# Substitutions in a nanobody directed at the ribonuclease P protein component

The target was the ribonuclease P protein component of an Oscillospiraceae bacterium: MKNTVSIKENREFSYLYRRGKFISSDCLIIYFRANRFNKNRLGITVSKKVGKAVIRNRVRRRIKESYREVESMLPLSYDFVIVARSSASLADYKKILSALKYLFKKAGLLSYEKNTDRDN

The starting nanobody, numbered sequentially rather than by an antibody scheme, was: QVQLVESGGGSVQAGGSLRLSCAASGYISSFLAVGWFRQAPGKEREGVAALLIDVGYTYYADSVKGRFTVSLDNAKNTVYLQMNSLKPEDTALYYCAATKGSLGPITSSDWLDYWGQGTQVTVSA

This is the structural model for those sequences.
């Protein structure tokens, strides 16, 4: 990831849960809020109800890879927490990527690179 | 259509306990957040507690922190509010509320889409 650092501390997740905006699809939730830094910060939550560790790690990896694909289309200076819902255990990469794009678009955050691409 | 029905209210002396229930007619897991609000006579409605269902995060108003606990039983489609060490100022009509999404913080009641009818809690000195 070029413009995003990881959220590491539990209190940073809790702050976003309490103060952030949140929207969902069937398999993902995003919590988001503007920050005061010149970069994005990302946390990923995959609860035990998604499945065993092997399943949770696969879901986490698919979310991280999906975020990497869309990162260049996002503005800077945002905190995100992406939460896997129970149905994420049944979602392939294509489903997770589509859900994440949908949520960022619904949040009004997913249009910056589209204009750049058209200039070529 | 999802409906929320509160129960478990009643009268209790100060220091006592009550457990409120909020039963949903649909799947409670379809919500992102559920919460408890209360309104005392002549006062504005205030948020008491909330639960973010998928992450298990709980919020409590300062006035009830340490005394009240919100919990969820998915199998029964029910959210609970355990109220301990009750005080006369806890007397109010208690509402359960829920949302499937919010473009504002969970602490704001303006984003809650579904409301129950309320259950009365009365705490005598």
């Amino acid at each position: 990831m070029k413009n995003t650092v990881s959220i590491k501390e539990n209190r940073e997740f809790s702050y976003l849960y309490r103060r952030g905006k949140f929207i969902s699809s069937d398999c993902l939730i995003i919590y988001f809020r503007a920050n005061r830094f010149n970069k994005n910060r990302l946390g990923i939550t995959v609860s035990k109800k998604v499945g065993k560790a092997v399943i949770r790690n696969r879901v986490r990896r698919r979310i991280k890879e999906s975020y990497r694909e869309v990162e260049s289309m996002l503005p800077l200076s945002y905190d995100f927490v992406i939460v896997a819902r129970s149905s994420a255990s049944l979602a392939d990469y294509k489903k997770i990527l589509s859900a994440l794009k949908y949520l960022f678009k619904k949040a009004g955050l997913l249009s910056y690179e589209k204009n750049t691409d058209r200039d070529n | 259509q999802v409906q929320l029905v509160e129960s478990g209210g009643g009268s209790v002396q100060a220091g006592g306990s009550l457990r409120l229930s909020c039963a949903a007619s649909g799947y409670i897991s379809s919500f992102l957040a559920v919460g408890w609000f209360r309104q005392a006579p002549g006062k504005e409605r205030e948020g008491v507690a909330a639960l973010l269902i998928d992450v298990g995060y709980t919020y409590y108003a300062d006035s009830v922190k340490g005394r009240f606990t919100v919990s969820l039983d998915n199998a029964k489609n029910t959210v609970y509010l355990q109220m301990n060490s009750l005080k006369p100022e806890d007397t109010a009509l208690y509402y359960c509320a829920a949302t499937k999404g919010s473009l504002g913080p969970i602490t704001s009641s303006d984003w809650l889409d579904y409301w129950g009818q309320g259950t009365q809690v009365t705490v005598s000195a």

Every structure and effect reported here came from computational prediction, and none was measured.

(1) The first mutant carried S102->I in CDR3, where serine lay against target F22 and shared a backbone hydrogen bond with it. By the model, it was less likely to bind than the starting design, which remained the reference. Isoleucine only grazed target F22 and I23, although binder L103 gained contact with target I23 and F32. A bulkier, branched side chain may have shifted the loop along this target strand.

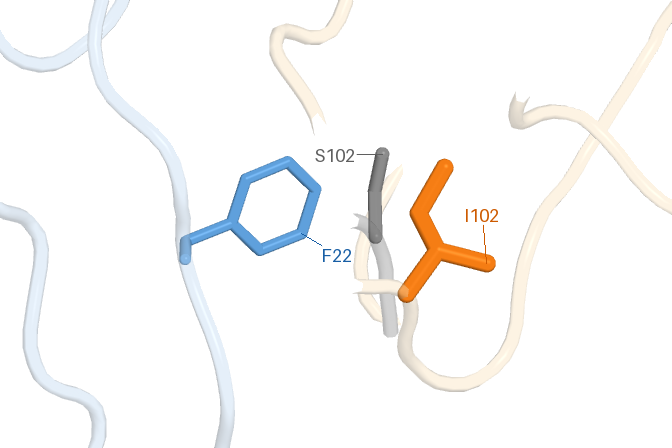
S102->I beside target F22, with the old side chain in gray, the new one in orange and target residues in blue. The close-ups each come from a single predicted structure, whose polar contacts are dashed; the discussion ignores those that don't recur across predictions.

(2) T99->E replaced a CDR3 threonine that also rested on target F22. The substitution was expected to reduce affinity greatly. No reliable pose emerged, so contacts could not explain the result, though burying a carboxylate beside a phenyl ring would plausibly be costly.

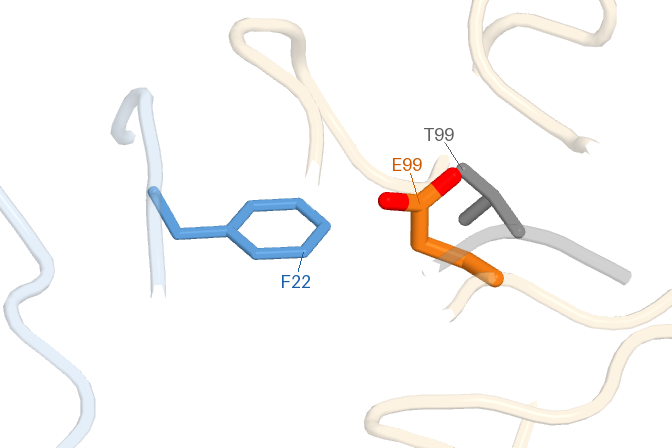
T99->E shown with target F22.

(3) P105->Q changed a CDR3 proline that leaned on R19 in a target helix. The mutant was far more likely to bind, by the model, and became the reference. Glutamine hydrogen-bonded to the backbone of target R19. Binder S102 lost its bond and packing with target F22, while binder G101 formed a backbone hydrogen bond with target S24 and binder L103 settled against target I23 and F32. The new amide, and release from proline's rigid ring, probably let the loop fit the strand better.

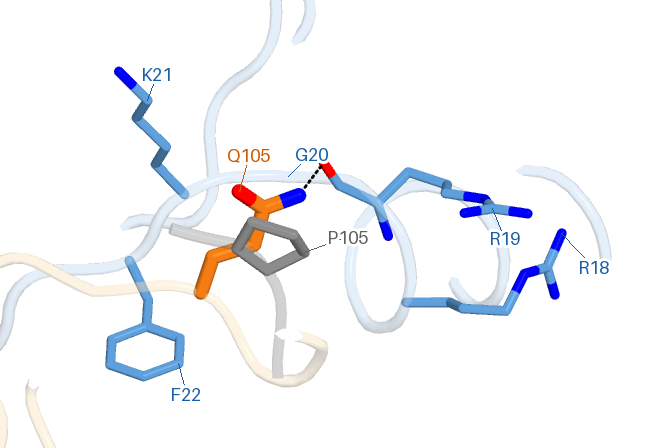
P105->Q with target R18, R19, G20, K21 and F22.

(4) L32->R altered a CDR1 leucine in contact with target F22 and I29. Predicted affinity fell. Arginine reached target S24, I29 and R85 but left F22. Trading a hydrophobic contact for a positive charge close to that of target R85 was the likely cost.

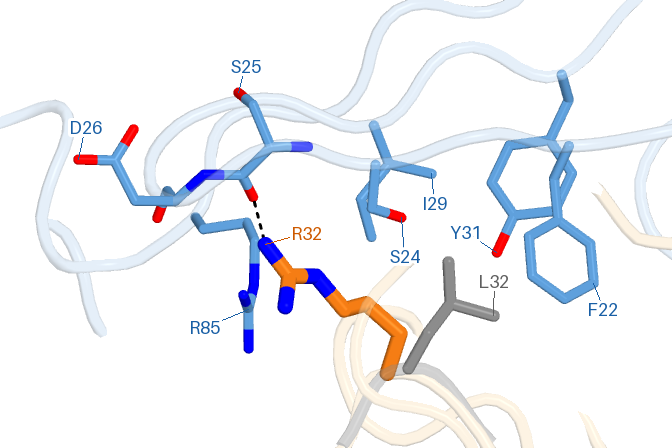
L32->R among target residues including F22, S24, I29 and R85.

(5) In CDR2, L52->F replaced a leucine lying against target Y17 and Y31. This was expected to enhance affinity, and it joined Q105 in the reference. Phenylalanine kept both tyrosine contacts and extended to target F22, which binder T99 no longer touched. The larger ring appeared to fill this aromatic cluster more completely.

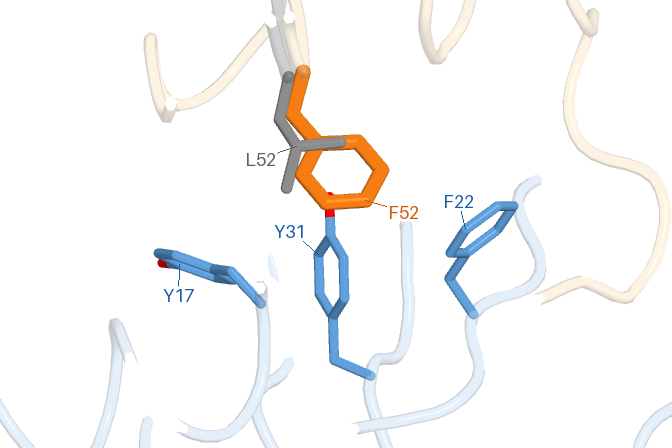
L52->F with target Y17, F22 and Y31.

(6) I106->S exchanged a CDR3 isoleucine that sat against target R18. The model rated the mutant much less likely to bind. Serine held no stable target contact, and binder L32 left target S24, though binder Y59 now met R18. The small polar side chain presumably could not replace the nonpolar surface of isoleucine.

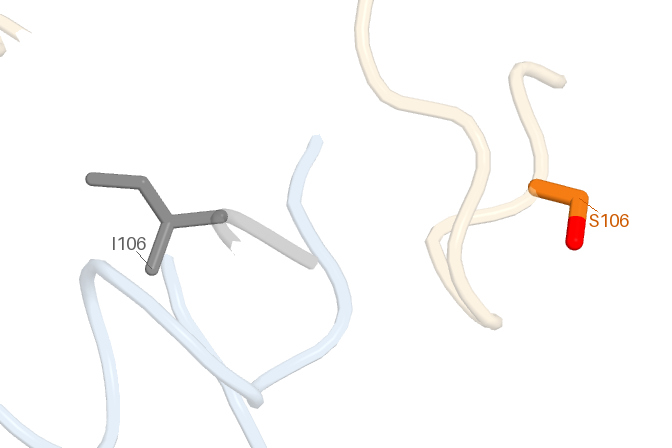
I106->S, with the previous binder superimposed on the new pose and no target residue near enough to draw.

(7) S30->N changed a CDR1 serine that only brushed target R85. The predicted likelihood of binding was essentially unchanged, and serine was retained. Asparagine made the same marginal contact, which suggested a position at the rim of the interface.

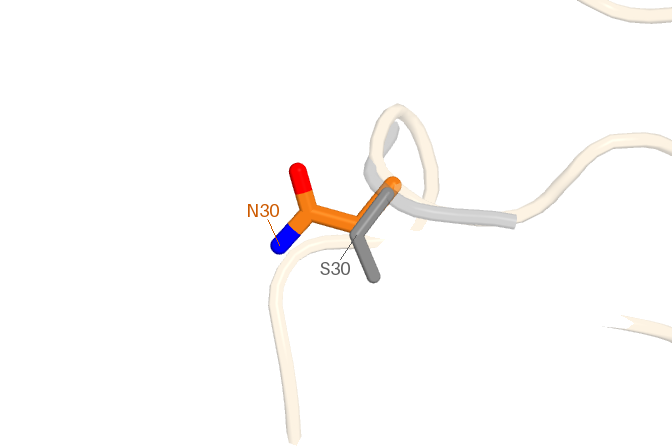
S30->N, with no target residue within drawing range.

(8) L32->Y put an aromatic residue where leucine touched target F22, S24 and I29. A large reduction in affinity was expected. Tyrosine kept the same partners, but the backbone of binder K100 lost its hydrogen bond to target S24. The ring may have been too large for the space and disturbed the neighbouring CDR3.

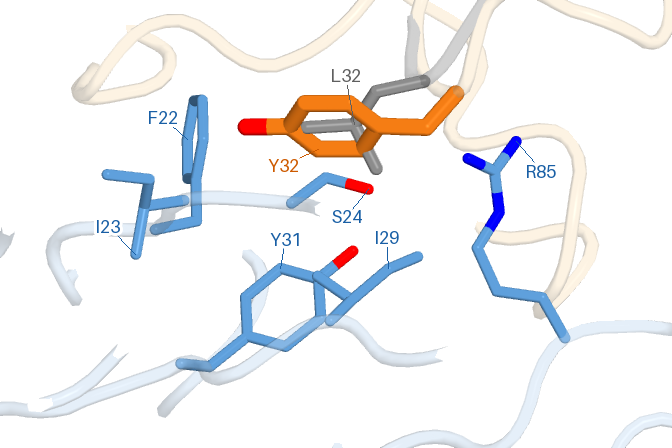
L32->Y with target F22, I23, S24, I29, Y31 and R85.

(9) S102->W replaced a serine that by now only skimmed target F22 and I23. Binding became far less likely, by the model. Tryptophan reached target K106 and binder T99 regained F22, but binder L32 and L103 parted from target S24 and I23, respectively. As with isoleucine here, added bulk seemed to unsettle the fit of the loop.

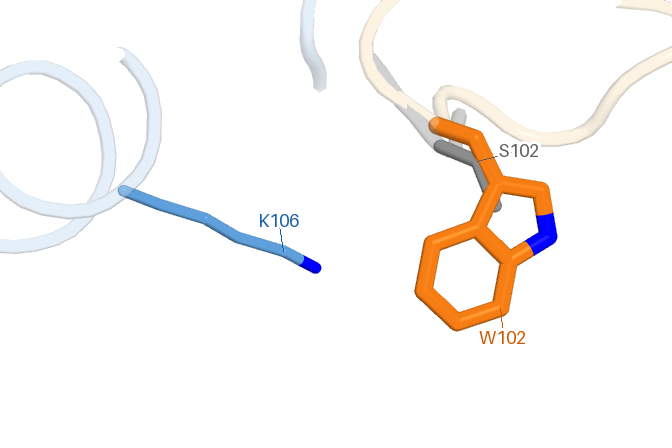
S102->W with target K106.

(10) S30->D introduced a negative charge where serine lightly touched target R85. Expected affinity stayed about level, and the reference was kept. Aspartate remained at the fringe of R85 without forming a salt bridge, so the opposite charges were probably too distant or too exposed to matter.

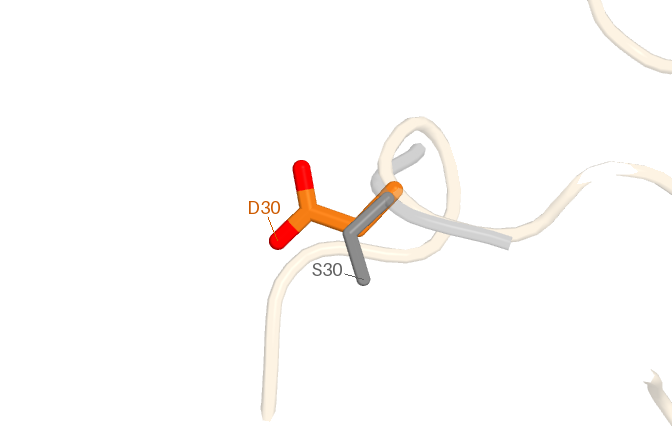
S30->D, with no target residue close enough to show.

(11) Y57->W enlarged a CDR2 tyrosine that lay across S14, Y17 and R18 of the target helix. By the model, this mutant was less likely to bind. Tryptophan touched the same residues, while binder L32 lost contact with target S24. The larger ring may have tilted the binder, though the local contacts offered no explanation.

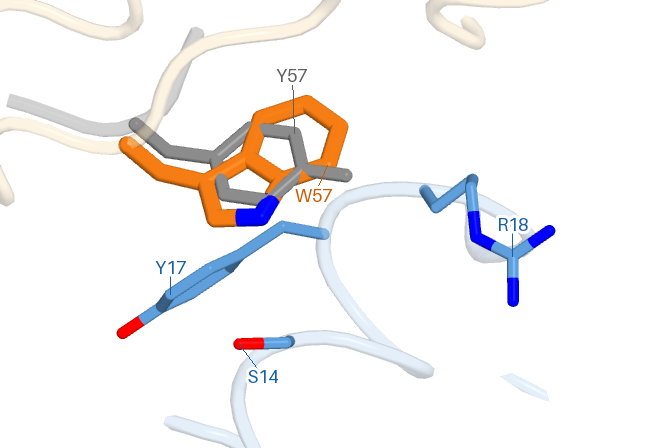
Y57->W with target S14, Y17 and R18.

(12) D54->T removed a CDR2 aspartate that contacted target I29 and R85 and formed a salt bridge with the latter. The model indicated no appreciable change in affinity, and aspartate stayed. Threonine kept only I29, and binder K100 lost its bond to target S24. However, the backbone of binder S30 bonded to R85, and binder Y59 and T99 met target R18 and F22, respectively. These gains may have offset the missing salt bridge.

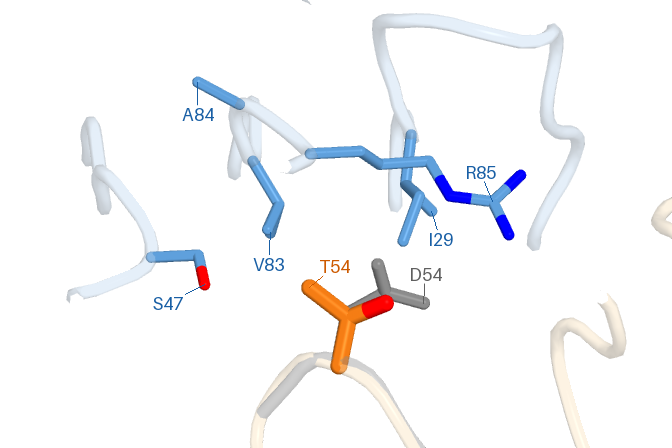
D54->T with target I29, S47, V83, A84 and R85.

(13) Y57->L placed an aliphatic side chain where tyrosine covered target S14, Y17 and R18. This was expected to reduce affinity sharply. Leucine touched target Y17 and Y31, both of which binder F52 lost, and binder D54 left target I29. New hydrogen bonds linked binder I53 to target K49 and binder D54 to target S86. Without the ring on the helix, CDR2 apparently slid into a position where polar contacts did not make up for lost aromatic packing.

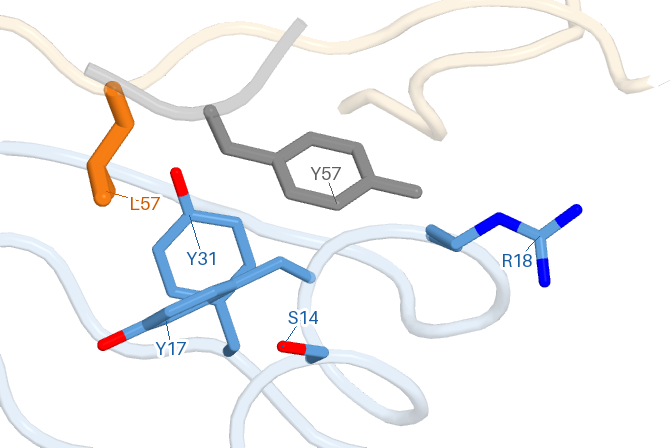
Y57->L with target S14, Y17, R18 and Y31.

(14) F52->M exchanged the phenylalanine that spanned target Y17, F22 and Y31. The predicted chance of binding declined. Methionine held F22 and Y31 but not Y17, suggesting that a flexible chain covered the cluster less well than a flat ring.

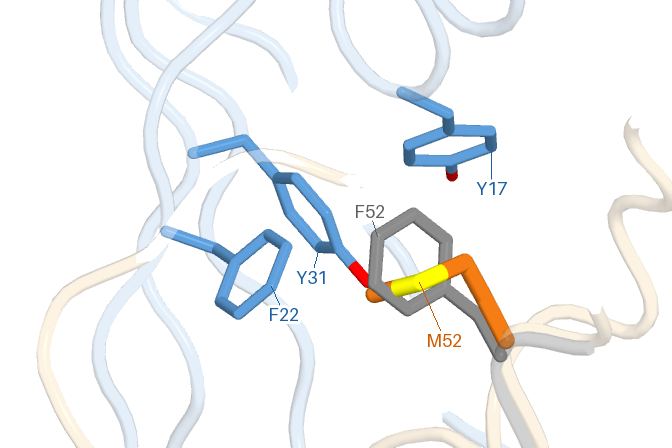
F52->M with target Y17, F22 and Y31.

(15) L112->V shortened a CDR3 leucine that had no persistent contact with the target. The mutant was more likely to bind, by the model, and was carried forward as the reference. Valine also stayed clear of the target, but binder Y59 gained contact with target R18 and binder I106 with target F22. The effect was presumably indirect, perhaps through the conformation of CDR3.

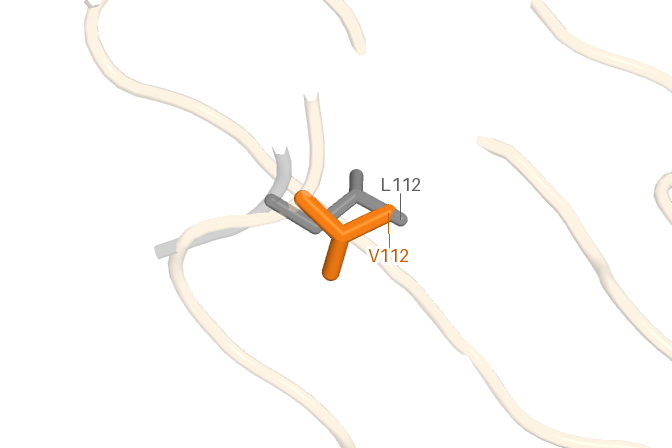
L112->V, with no target residue near enough to appear.

(16) L32->K placed a charge where leucine met target F22, S24 and I29. Affinity was predicted to drop steeply. Lysine contacted target S24, I29 and R85 and hydrogen-bonded to the backbone of target S25, but both it and binder I106 lost F22. As with arginine, repulsion from R85 and lost hydrophobic packing probably outweighed the new contacts.

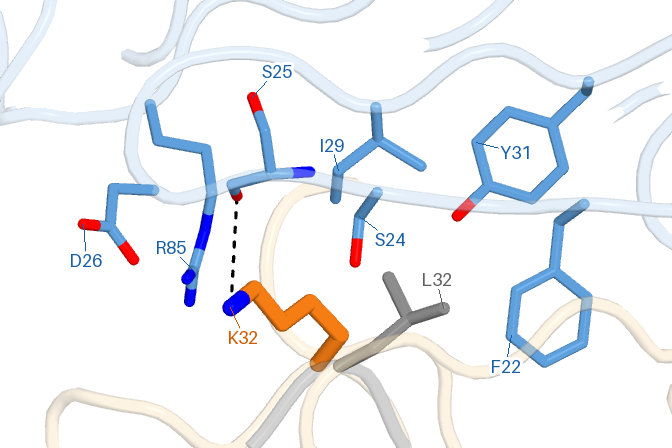
L32->K among target residues including F22, S24, S25, I29 and R85.

(17) F52->I substituted a branched side chain for the ring lying among target Y17, F22 and Y31. The model made this mutant much less likely to bind. Isoleucine retained the tyrosines but, like the original leucine, missed F22. Binder F31 also lost its backbone hydrogen bond to target R85, and binder L32 left target S24. Incomplete filling of the cluster may thus have loosened CDR1 as well.

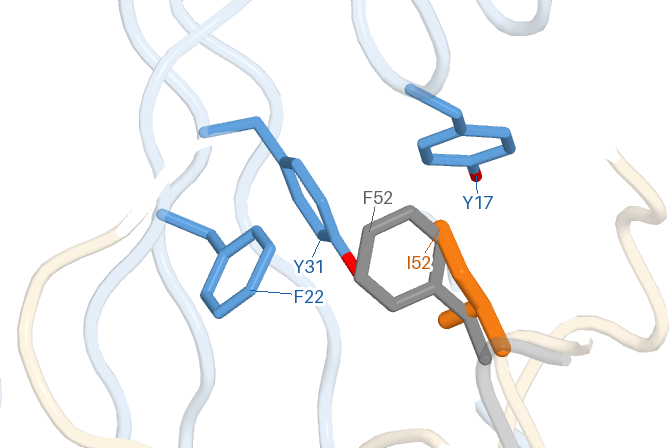
F52->I with target Y17, F22 and Y31.

(18) Y57->G removed the side chain that rested on target S14, Y17 and R18. Expected affinity was greatly reduced. Glycine made no lasting contact, and binder Y59 and L32 lost target R18 and S24, respectively. Binder T99 gained target F22 and binder Q105 gained target K21, but these contacts seemingly could not replace a ring on the helix.

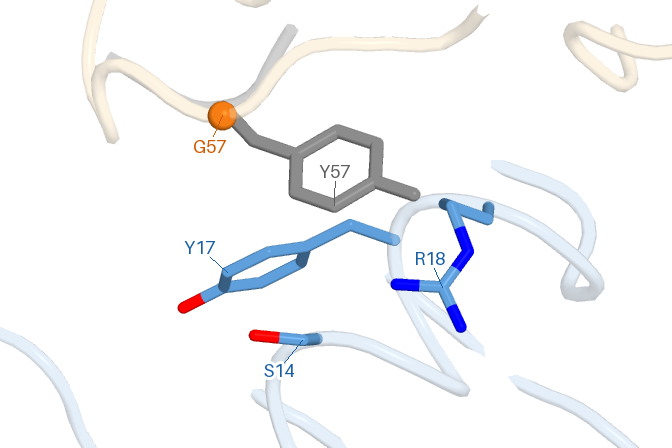
Y57->G with target S14, Y17 and R18.

The best design overall carried L52->F + P105->Q + L112->V. It had a confidently predicted interface and was far more likely to bind than the starting nanobody, by the model. Its sequence was: QVQLVESGGGSVQAGGSLRLSCAASGYISSFLAVGWFRQAPGKEREGVAALFIDVGYTYYADSVKGRFTVSLDNAKNTVYLQMNSLKPEDTALYYCAATKGSLGQITSSDWVDYWGQGTQVTVSA

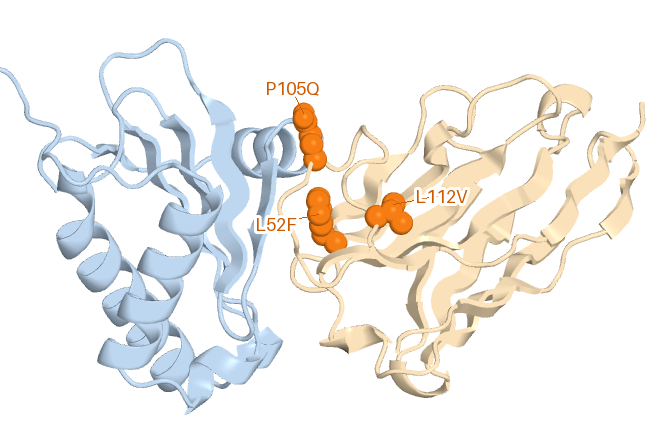
The whole final complex, with the target in pale blue, the binder in pale orange and side chains that differ from the start as orange spheres.

The predictions favored a binder that covered the target's hydrophobic surface at Y17, F22, I29 and Y31 with closely fitted side chains. Binder position 52 did best with phenylalanine, the only residue tried there that spanned the whole aromatic cluster. Position 57 called for tyrosine against the target helix, with tryptophan poorer and leucine or glycine much poorer. Position 32 suited leucine, whereas a larger ring or a positive charge near target R85 was disfavored.

In CDR3, the predictions favored glutamine at 105 to bond with the target backbone, nonpolar isoleucine at 106 and a small serine at 102, with valine at 112 helping from outside the interface. In the final model, binder G101 and G104 paired backbone to backbone with target S24 and F22. The changes to avoid in this loop were bulk at 102, glutamate at 99 and serine at 106. Elsewhere, polar exchanges at binder position 30 and replacement of D54 by threonine made little predicted difference.